The target was a DUF2282 domain-containing protein from Gammaproteobacteria.

Target sequence: MNLIKTAAAATLLIVSAGSFAAKPTSIVFKGNSETADGTPFAEYTVKCSNGKQMPLTAWDKRRKWCVGEASAENCEKKQIKAAKEACDAA

Starting antibody Fv, with each chain numbered sequentially: VH: QVQLVQSGAEVKKPGASVKVSCKASGYTFTDYYAHWVRQAPGQGLEWMGYISIGSGETNYHQNFKDRVTMTRDTSISTAYMELSRLRSDDTAVYYCARSPDRPSKKFIFDPWGQGTTVTVSS VL: DIVMSQSPSSLSASVGDRVTITCKSSQSLYDEDDEADNLAWYQQKPGKSPKLLIYWASIRQSGVPDRFSGSGSGTDFTLTISSLQPEDFATYYCQQTLDLATFGQGTKLEIK

Here is the predicted structure of the unmutated complex.
């Protein structure tokens, strides 16, 4: 006897909480480095709204921003776009 | 380590000019913009204009463009703002501030100099 | 110029309170090339220069405590201090970063 109170059906809506992408909340400089052939790059960490931390790599005096640790792939000209992409993958 | 250090306070009479300096350290000066922002006593922040350190390009707010000149000397990592034909209502604290270069040409100001008080009185 | 309006002009609050400050712009600060809102928040303590807190509407600057957060989009933005501390007594400014720079008039936060 509890069918009644259950508009449970109404709640059915157990919506997948995981359907929304995390968003960047901070972008933290970690340090400068170089590739084996001497190309300079900068390392950053993006903190995301889901608590995850994602690496970013900046190249060409911070004119190119790529998702990943020491990464030259998945790049954007703008830091904020790369940060959003990093948190989308979180 | 990144800092902007400004020249000292100035007292001027109406009609005079003032030139404020802003010395940068801890970063590659030519990769950034320098901005000037002023604050009259008890008032808010008023953006005056910028200079691109790398190119020397300037852009002045309409309220100042006939009286302000912004320059820089890259050999000593220093930006300058000169305001001419001073009036009593130019009494304010004048700040320099750095904004990032590409890829974010957005005017996000960090750091700020400590400020330079300019008093204009007869 | 893009006009920035802050509310309230001043407020008084106790340590531990949650405080919100709002900022409205005369036009959308969202830029499709950035895919982000061009809004920053600054803290200024008496006798000191402003300090950057938040940029891109919601990104916290390094060294800023996590009790500070920014939210909002388009023309309406909010700075939130989740648990007010004594050192948060200051004036807070929003700034549009979309087209040159324009500041709000400021919100003075006093500790009761």
């Amino acid at each position: 006897m509890n069918l009644i109170k259950t508009a449970a059906a109404a709640t059915l809506l157990i919506v997948s909480a995981g359907s929304f992408a995390a968003k960047p909340t901070s972008i933290v400089f970690k340090g400068n480095s170089e590739t084996a052939d001497g190309t300079p790059f900068a390392e950053y960490t993006v903190k995301c709204s889901n608590g995850k931390q994602m690496p970013l790599t900046a190249w060409d005096k911070r004119r190119k921003w790529c998702v990943g640790e020491a990464s030259a792939e998945n790049c954007e000209k703008k830091q904020i776009k790369a940060a959003k992409e990093a948190c989308d993958a979180a | 380590q990144v800092q902007l250090v400004q020249s000292g306070a100035e007292v001027k009479k109406p009609g005079a000019s003032v030139k404020v300096s802003c010395k940068a350290s801890g970063y590659t000066f030519t990769d950034y913009y320098a901005h000037w922002v002023r604050q009259a006593p008890g008032q808010g922040l008023e953006w005056m204009g910028y200079i691109s350190i790398g190119s020397g390009e300037t852009n002045y707010h309409q309220n100042f463009k006939d009286r302000v000149t912004m320059t820089r000397d890259t050999s000593i990592s220093t930006a300058y703002m000169e305001l001419s034909r001073l009036r009593s209502d130019d009494t304010a604290v004048y700040y320099c501030a750095r904004s990032p270069d590409r890829p974010s040409k957005k005017f996000i100001f960090d750091p700020w100099g400590q400020g330079t008080t300019v008093t204009v009185s007869s | 110029d893009i006009v920035m309006s802050q509310s309230p002009s001043s407020l008084s609050a106790s340590v531990g309170d949650r405080v919100t400050i709002t900022c409205k712009s005369s036009q959308s600060l969202y830029d499709e090339d950035d895919e982000a809102d061009n809004l920053a928040w600054y803290q200024q303590k008496p006798g000191k220069s402003p300090k950057l807190l938040i940029y891109w509407a919601s990104i916290r600057q390094s060294g800023v405590p996590d009790r500070f957060s920014g939210s909002g989009s388009g023309t309406d933005f909010t700075l939130t201090i989740s648990s007010l501390q004594p050192e948060d007594f200051a004036t807070y400014y929003c700034q549009q970063t979309l087209d040159l720079a324009t500041f709000g008039q400021g919100t003075k936060l006093e500790i009761k």

All structures and binding effects described here were computed predictions, not experimental measurements.

The first design made the replacement light Glu35Gln in CDR-L1, where the glutamate rested against target Lys81 and formed a backbone hydrogen bond with target Lys84. Versus the template, meaning the best design so far and here the starting antibody, it was predicted to bind about equally well and was not kept. Glutamine lost the Lys81 contact but preserved the hydrogen bond, suggesting that the charge mattered little.

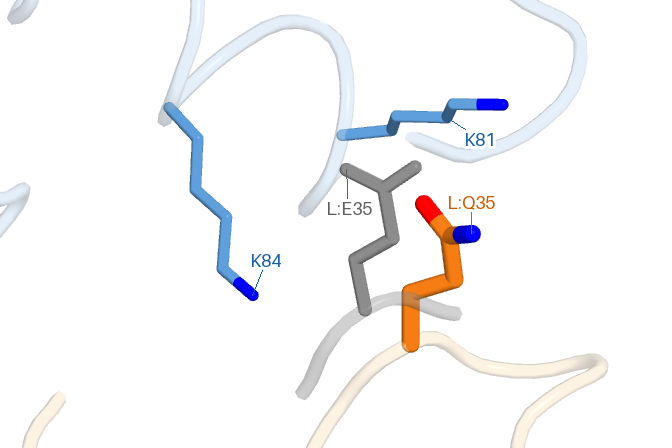
Light Glu35Gln is shown with the old side chain in gray, the new one in orange, and target Lys81 and Lys84 in blue. Dashes in these pictures mark polar contacts in a single prediction; a bond that most other predictions lack is treated as absent in the text.

The next design carried light Asp33Ser, at a CDR-L1 aspartate that only grazed target Lys78 and Lys81. The computed verdict was reduced binding, and the template stood. The serine could not be placed reliably, so contacts did not explain the result, although a lost attraction to the two lysines was plausible.

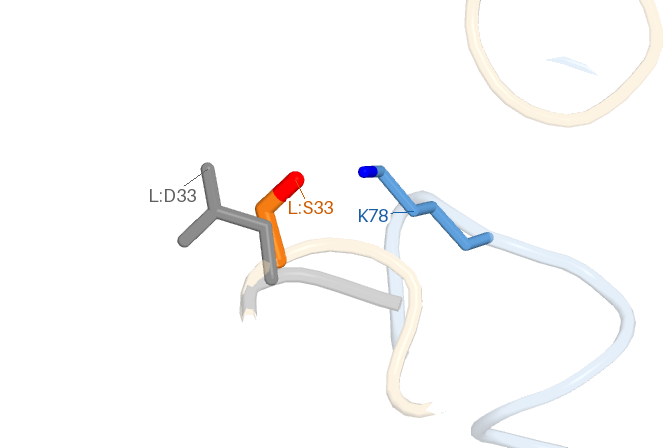
Light Asp33Ser is laid onto the template's pose beside target Lys78.

Two replacements came together in CDR-H3, heavy Arg102Tyr and heavy Ser104Asp. The arginine sat near the similarly charged target Arg63, while the serine had no lasting contact. When the binder took on both, the result was a large improvement in predicted binding, and this design became the template. Heavy Tyr102 lay against target Arg62 and Trp65, and heavy Asp104 met target Lys78 while hydrogen bonding to the backbone of target Gln79 and Ile80. Light Asp34 gained contact with target Ile80 as light Ile59 lost it, and light Glu35 left target Lys81. Relieving charge repulsion and offering a carboxylate to backbone amides could both have helped, but the design did not separate their effects.

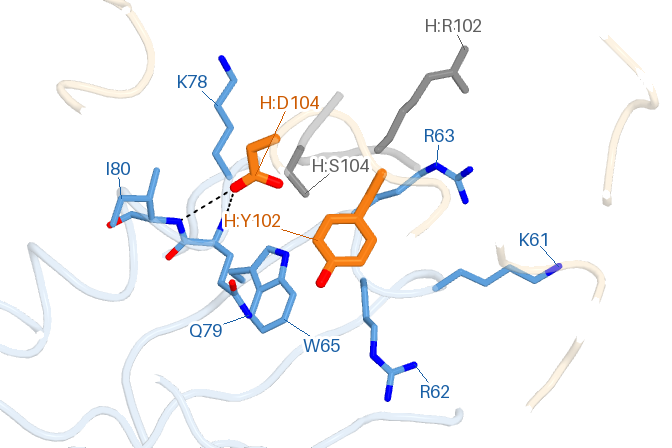
Heavy Arg102Tyr and Ser104Asp appear with target Arg62, Arg63, Trp65, Lys78, Gln79 and Ile80.

Heavy Tyr102Phe and heavy Asp104Ser then altered the ring lying against target Arg62 and Trp65 and the carboxylate bonded to the target backbone. Evaluated together, they gave a far looser predicted binder than the template and were discarded. Neither new residue had a dependable position. Losing the backbone bonds was a likely cause, though the missing tyrosine hydroxyl could also have counted.

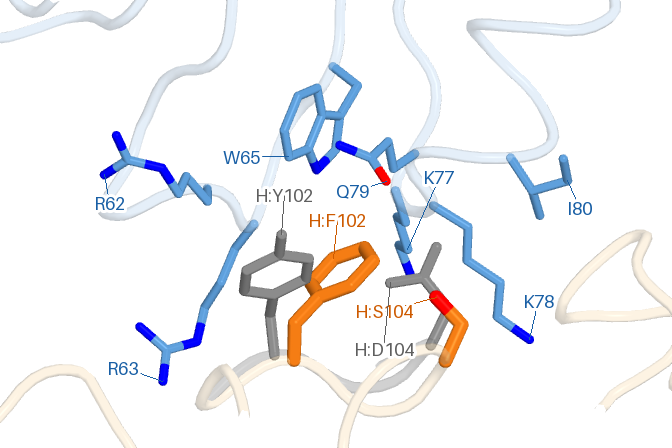
Heavy Tyr102Phe and Asp104Ser are overlaid on the template's pose near target Arg62, Trp65, Lys78, Gln79 and Ile80.

Another design paired heavy Asp104Ser, again removing that carboxylate, with light Arg60Leu in CDR-L2, where the arginine's backbone hydrogen bonded to the backbone of target Thr25. Against the template, the pair was modelled to bind far worse. Leucine kept the Thr25 bond, but heavy Ser104 only brushed target Lys78, and heavy Tyr102 lost target Arg62. Light Ile59 gained contacts with target Ile27 and Ile80. The pattern pointed toward the loss of the aspartate, without excluding a cost from the leucine.

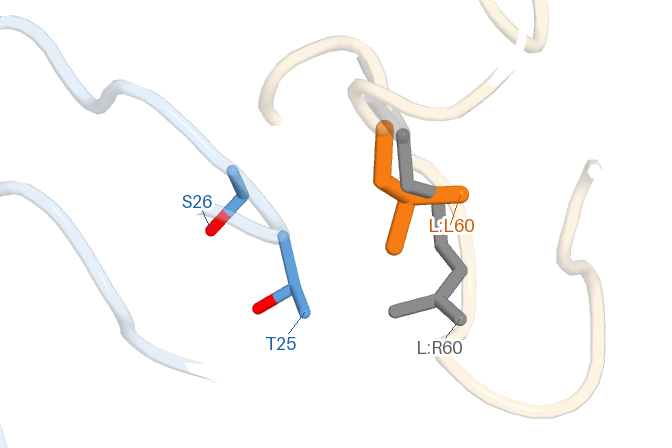
Light Arg60Leu is shown beside target Thr25 and Ser26.

Heavy Asp104Leu changed only the aspartate that touched target Lys78 and bonded to the backbone of target Gln79 and Ile80. The verdict was greatly reduced predicted binding, so the aspartate stayed. The leucine's placement was uncertain. Leucine branches much like aspartate but its side chain cannot accept hydrogen bonds, which suggested that shape alone was insufficient here.

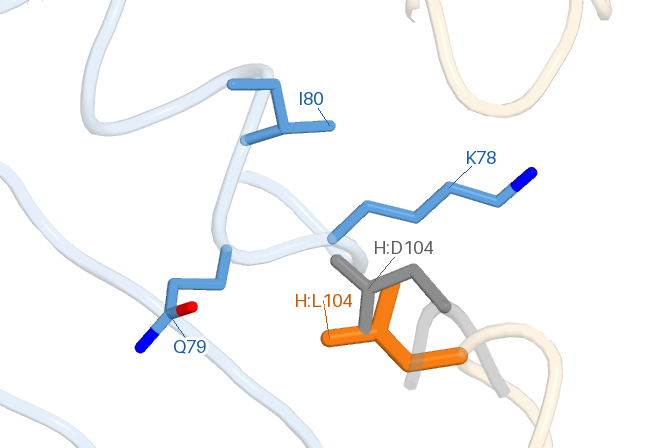
Heavy Asp104Leu is laid onto the template's pose with target Lys78, Gln79 and Ile80.

The following design combined heavy Asp31Leu in CDR-H1 with light Ile59Ala in CDR-L2. The aspartate formed a salt bridge with target Lys61, and the isoleucine lay across target Pro24, Thr25 and Ser26. Taking on both brought a large loss of computed binding, and neither was retained. The model gave no trustworthy position for either residue. A lost charge pair, lost nonpolar surface, or both could have been responsible.

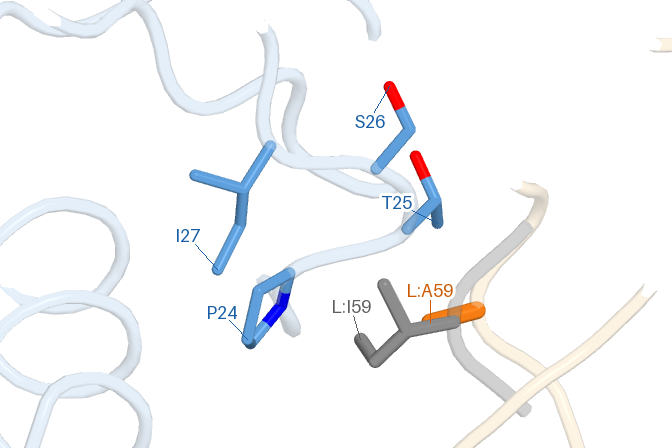
Light Ile59Ala appears with target Pro24, Thr25, Ser26 and Ile27.

Heavy Asp101Tyr replaced a CDR-H3 residue that held target Arg63 through a salt bridge and a backbone hydrogen bond. The resulting antibody was predicted to be a looser binder than the template. Tyrosine leaned against Arg63 with neither polar interaction, and light Asp34 no longer nestled against target Lys78 and Ile80. An aromatic contact was apparently a poor exchange for an opposite charge beside this arginine.

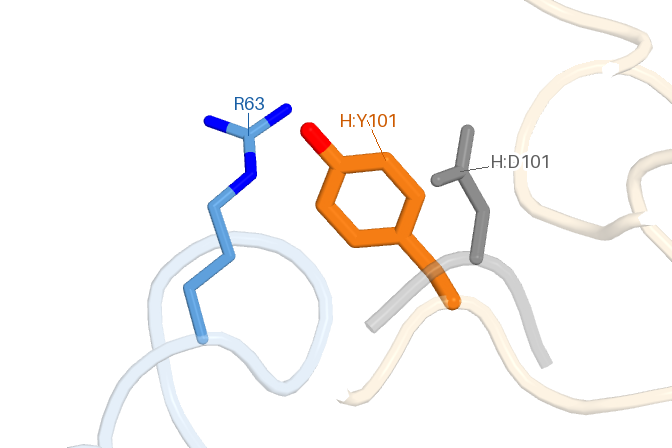
Heavy Asp101Tyr is shown next to target Arg63.

Heavy Asp104His exchanged the carboxylate at the backbone of target Gln79 and Ile80 for an imidazole ring. Relative to the template, it was expected to bind far worse and was dropped. Histidine still touched target Lys78, but the backbone bonds disappeared, as did a hydrogen bond from heavy Lys105 to target Gln79. Polarity alone seemed inadequate at a site suited to a compact, negatively charged acceptor.

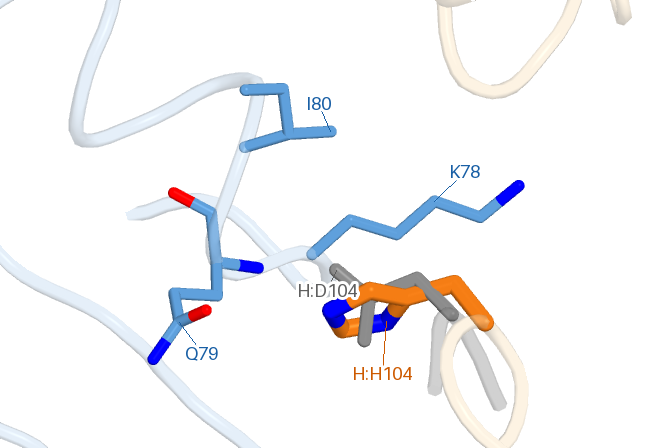
Heavy Asp104His appears with target Lys78, Gln79 and Ile80.

Light Ala36Arg put a long, basic side chain in CDR-L1, where alanine made only glancing contact with target Ile80 and Lys84. The modelled verdict was sharply reduced binding, leaving the template unchanged. Arginine reached target Ile80 but brought its charge close to target Lys78, and light Asp34 lost its own contact with Ile80. Repulsion, perhaps with crowding, probably outweighed the added packing.

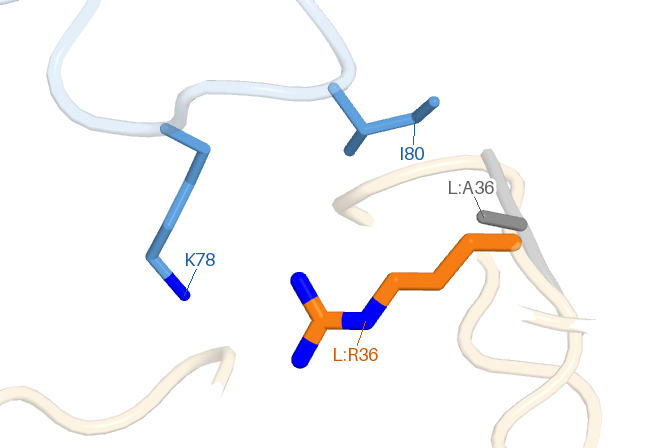
Light Ala36Arg is shown with target Lys78 and Ile80.

Light Ile59Thr changed only the residue covering target Pro24, Thr25 and Ser26. With this replacement, the binder suffered a large predicted loss of binding, and isoleucine was kept. No reliable geometry emerged for the threonine. It shares isoleucine's branching but is smaller and more polar, so reduced hydrophobic contact was a reasonable inference.

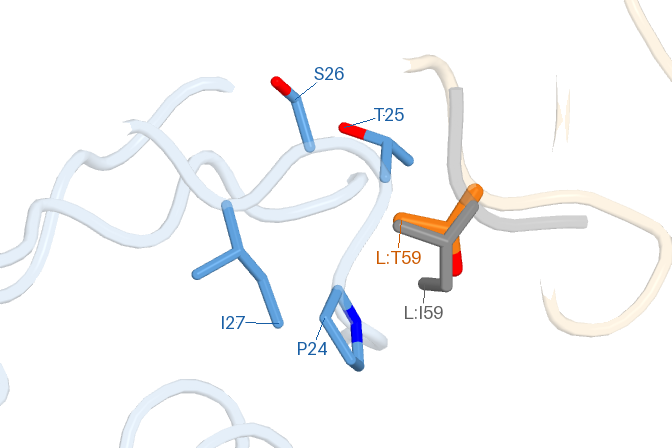
Light Ile59Thr is drawn beside target Pro24, Thr25, Ser26 and Ile27.

Light Ile59His was evaluated next, placing a polar ring where isoleucine met the same target stretch. This antibody was computed to be a far looser binder than the template and was set aside. Its contacts at this position could not be established, but the result suggested that bulk did not make up for lost nonpolar character.

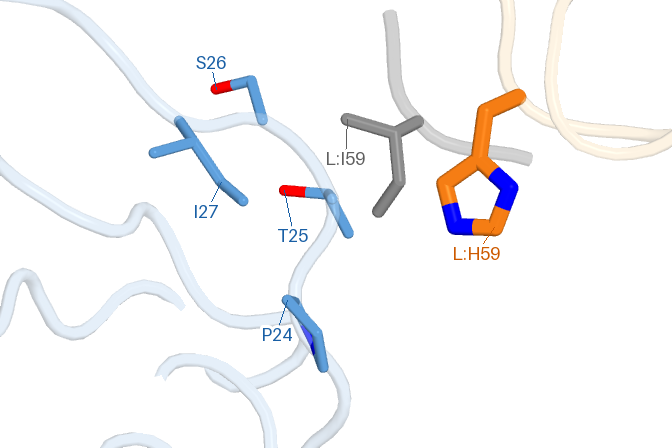
Light Ile59His appears alongside target Pro24, Thr25, Ser26 and Ile27.

Heavy Lys105Thr and light Asp34Ala came together. The CDR-H3 lysine hydrogen bonded to target Gln79, while the CDR-L1 aspartate touched target Lys78 and Ile80 and formed a salt bridge with the former. Versus the template, the pair was predicted to bind about equally well and was not adopted. Threonine had no persistent contact, and alanine only skimmed the target. Target Gln79 also lost its backbone bond to heavy Asp104 and its contact with light Trp56. However, light Asp31 now formed a salt bridge with target Lys78, light Asp33 settled against that lysine, and light Ile59 reached target Ile27. Neighboring residues may thus have compensated.

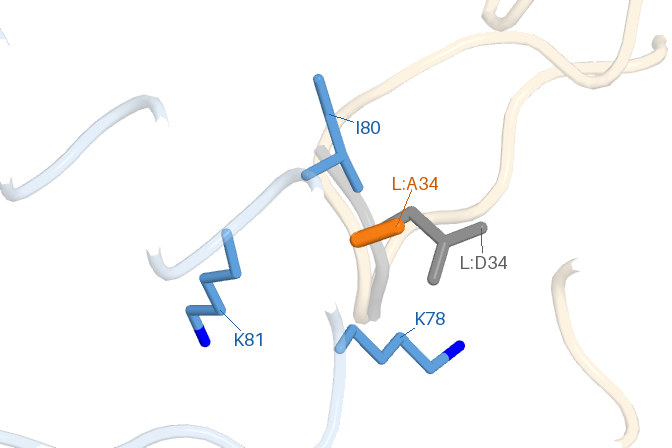
Light Asp34Ala is shown with target Lys78, Ile80 and Lys81.

Light Ile59Phe introduced a phenyl ring where isoleucine rested on target Pro24, Thr25 and Ser26. The verdict was improved predicted binding, and this design became the template. Phenylalanine kept the first two contacts, gave up Ser26, and reached target Ile27 and Ile80. Light Tyr55 gained a hydrogen bond to the backbone of target Ile27, and light Arg60 a backbone hydrogen bond with target Ser26. A large nonpolar ring probably bridged these hydrophobic target residues in a way that small or polar side chains could not.

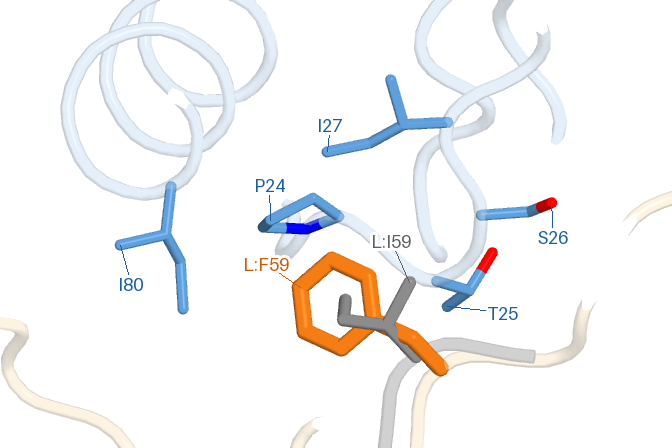
Light Ile59Phe appears with target Pro24, Thr25, Ser26, Ile27 and Ile80.

Light Asp34Glu lengthened the acidic side chain that formed a salt bridge with target Lys78. The resulting binder was modelled as about as tight as the template, which remained in place. Glutamate lay against target Lys78 and Ile80 without the salt bridge, again suggesting that this particular charge pair was dispensable.

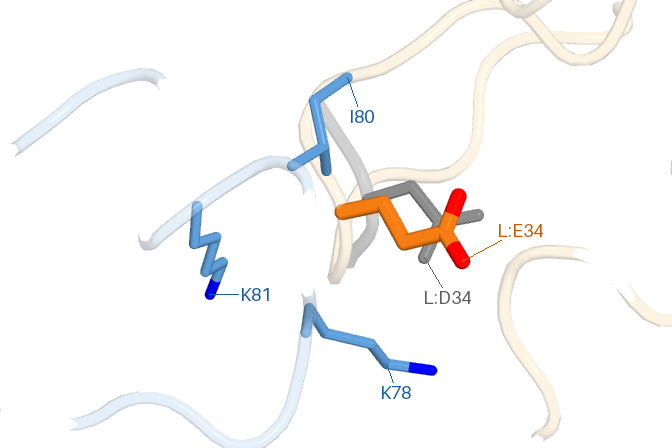
Light Asp34Glu is drawn with target Lys78, Ile80 and Lys81.

The best design overall carried heavy Arg102Tyr, heavy Ser104Asp and light Ile59Phe. It was predicted to bind far better than the starting antibody, with moderate confidence in the modelled interface.

Final sequence: VH: QVQLVQSGAEVKKPGASVKVSCKASGYTFTDYYAHWVRQAPGQGLEWMGYISIGSGETNYHQNFKDRVTMTRDTSISTAYMELSRLRSDDTAVYYCARSPDYPDKKFIFDPWGQGTTVTVSS VL: DIVMSQSPSSLSASVGDRVTITCKSSQSLYDEDDEADNLAWYQQKPGKSPKLLIYWASFRQSGVPDRFSGSGSGTDFTLTISSLQPEDFATYYCQQTLDLATFGQGTKLEIK

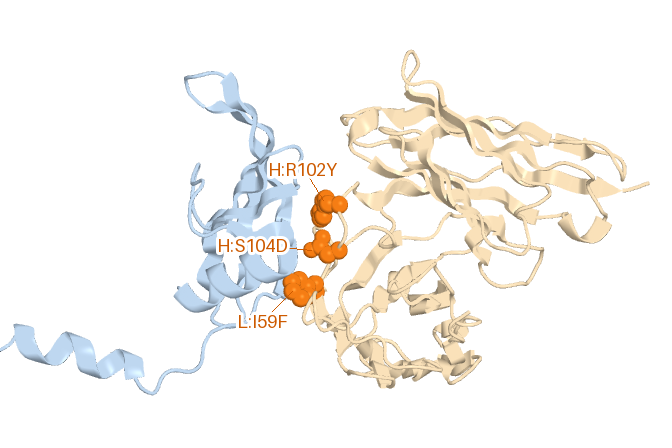
The whole final complex shows the target in pale blue and the binder in pale orange, with side chains that differ from the start as orange spheres.

The predictions favored a binder that met this target's basic surface with acidic side chains and its nonpolar patches with aromatic ones. In CDR-H3, they favored heavy Asp104 as a compact acceptor for the target backbone around Gln79, and heavy Asp101 beside target Arg63. Heavy Tyr102 fitted against target Arg62, Trp65 and Gln79, although its contribution was never isolated. In CDR-L2, they favored a large hydrophobic residue at light position 59, with phenylalanine the best of those tried, spanning target Pro24, Ile27 and Ile80.

In CDR-L1, the predictions favored keeping light Asp33 and the small light Ala36, while light positions 34 and 35 tolerated the replacements tried. The changes to avoid were adding positive charge near target Lys78, removing the aspartate at heavy position 101 or 104, and putting a small or polar side chain at light position 59.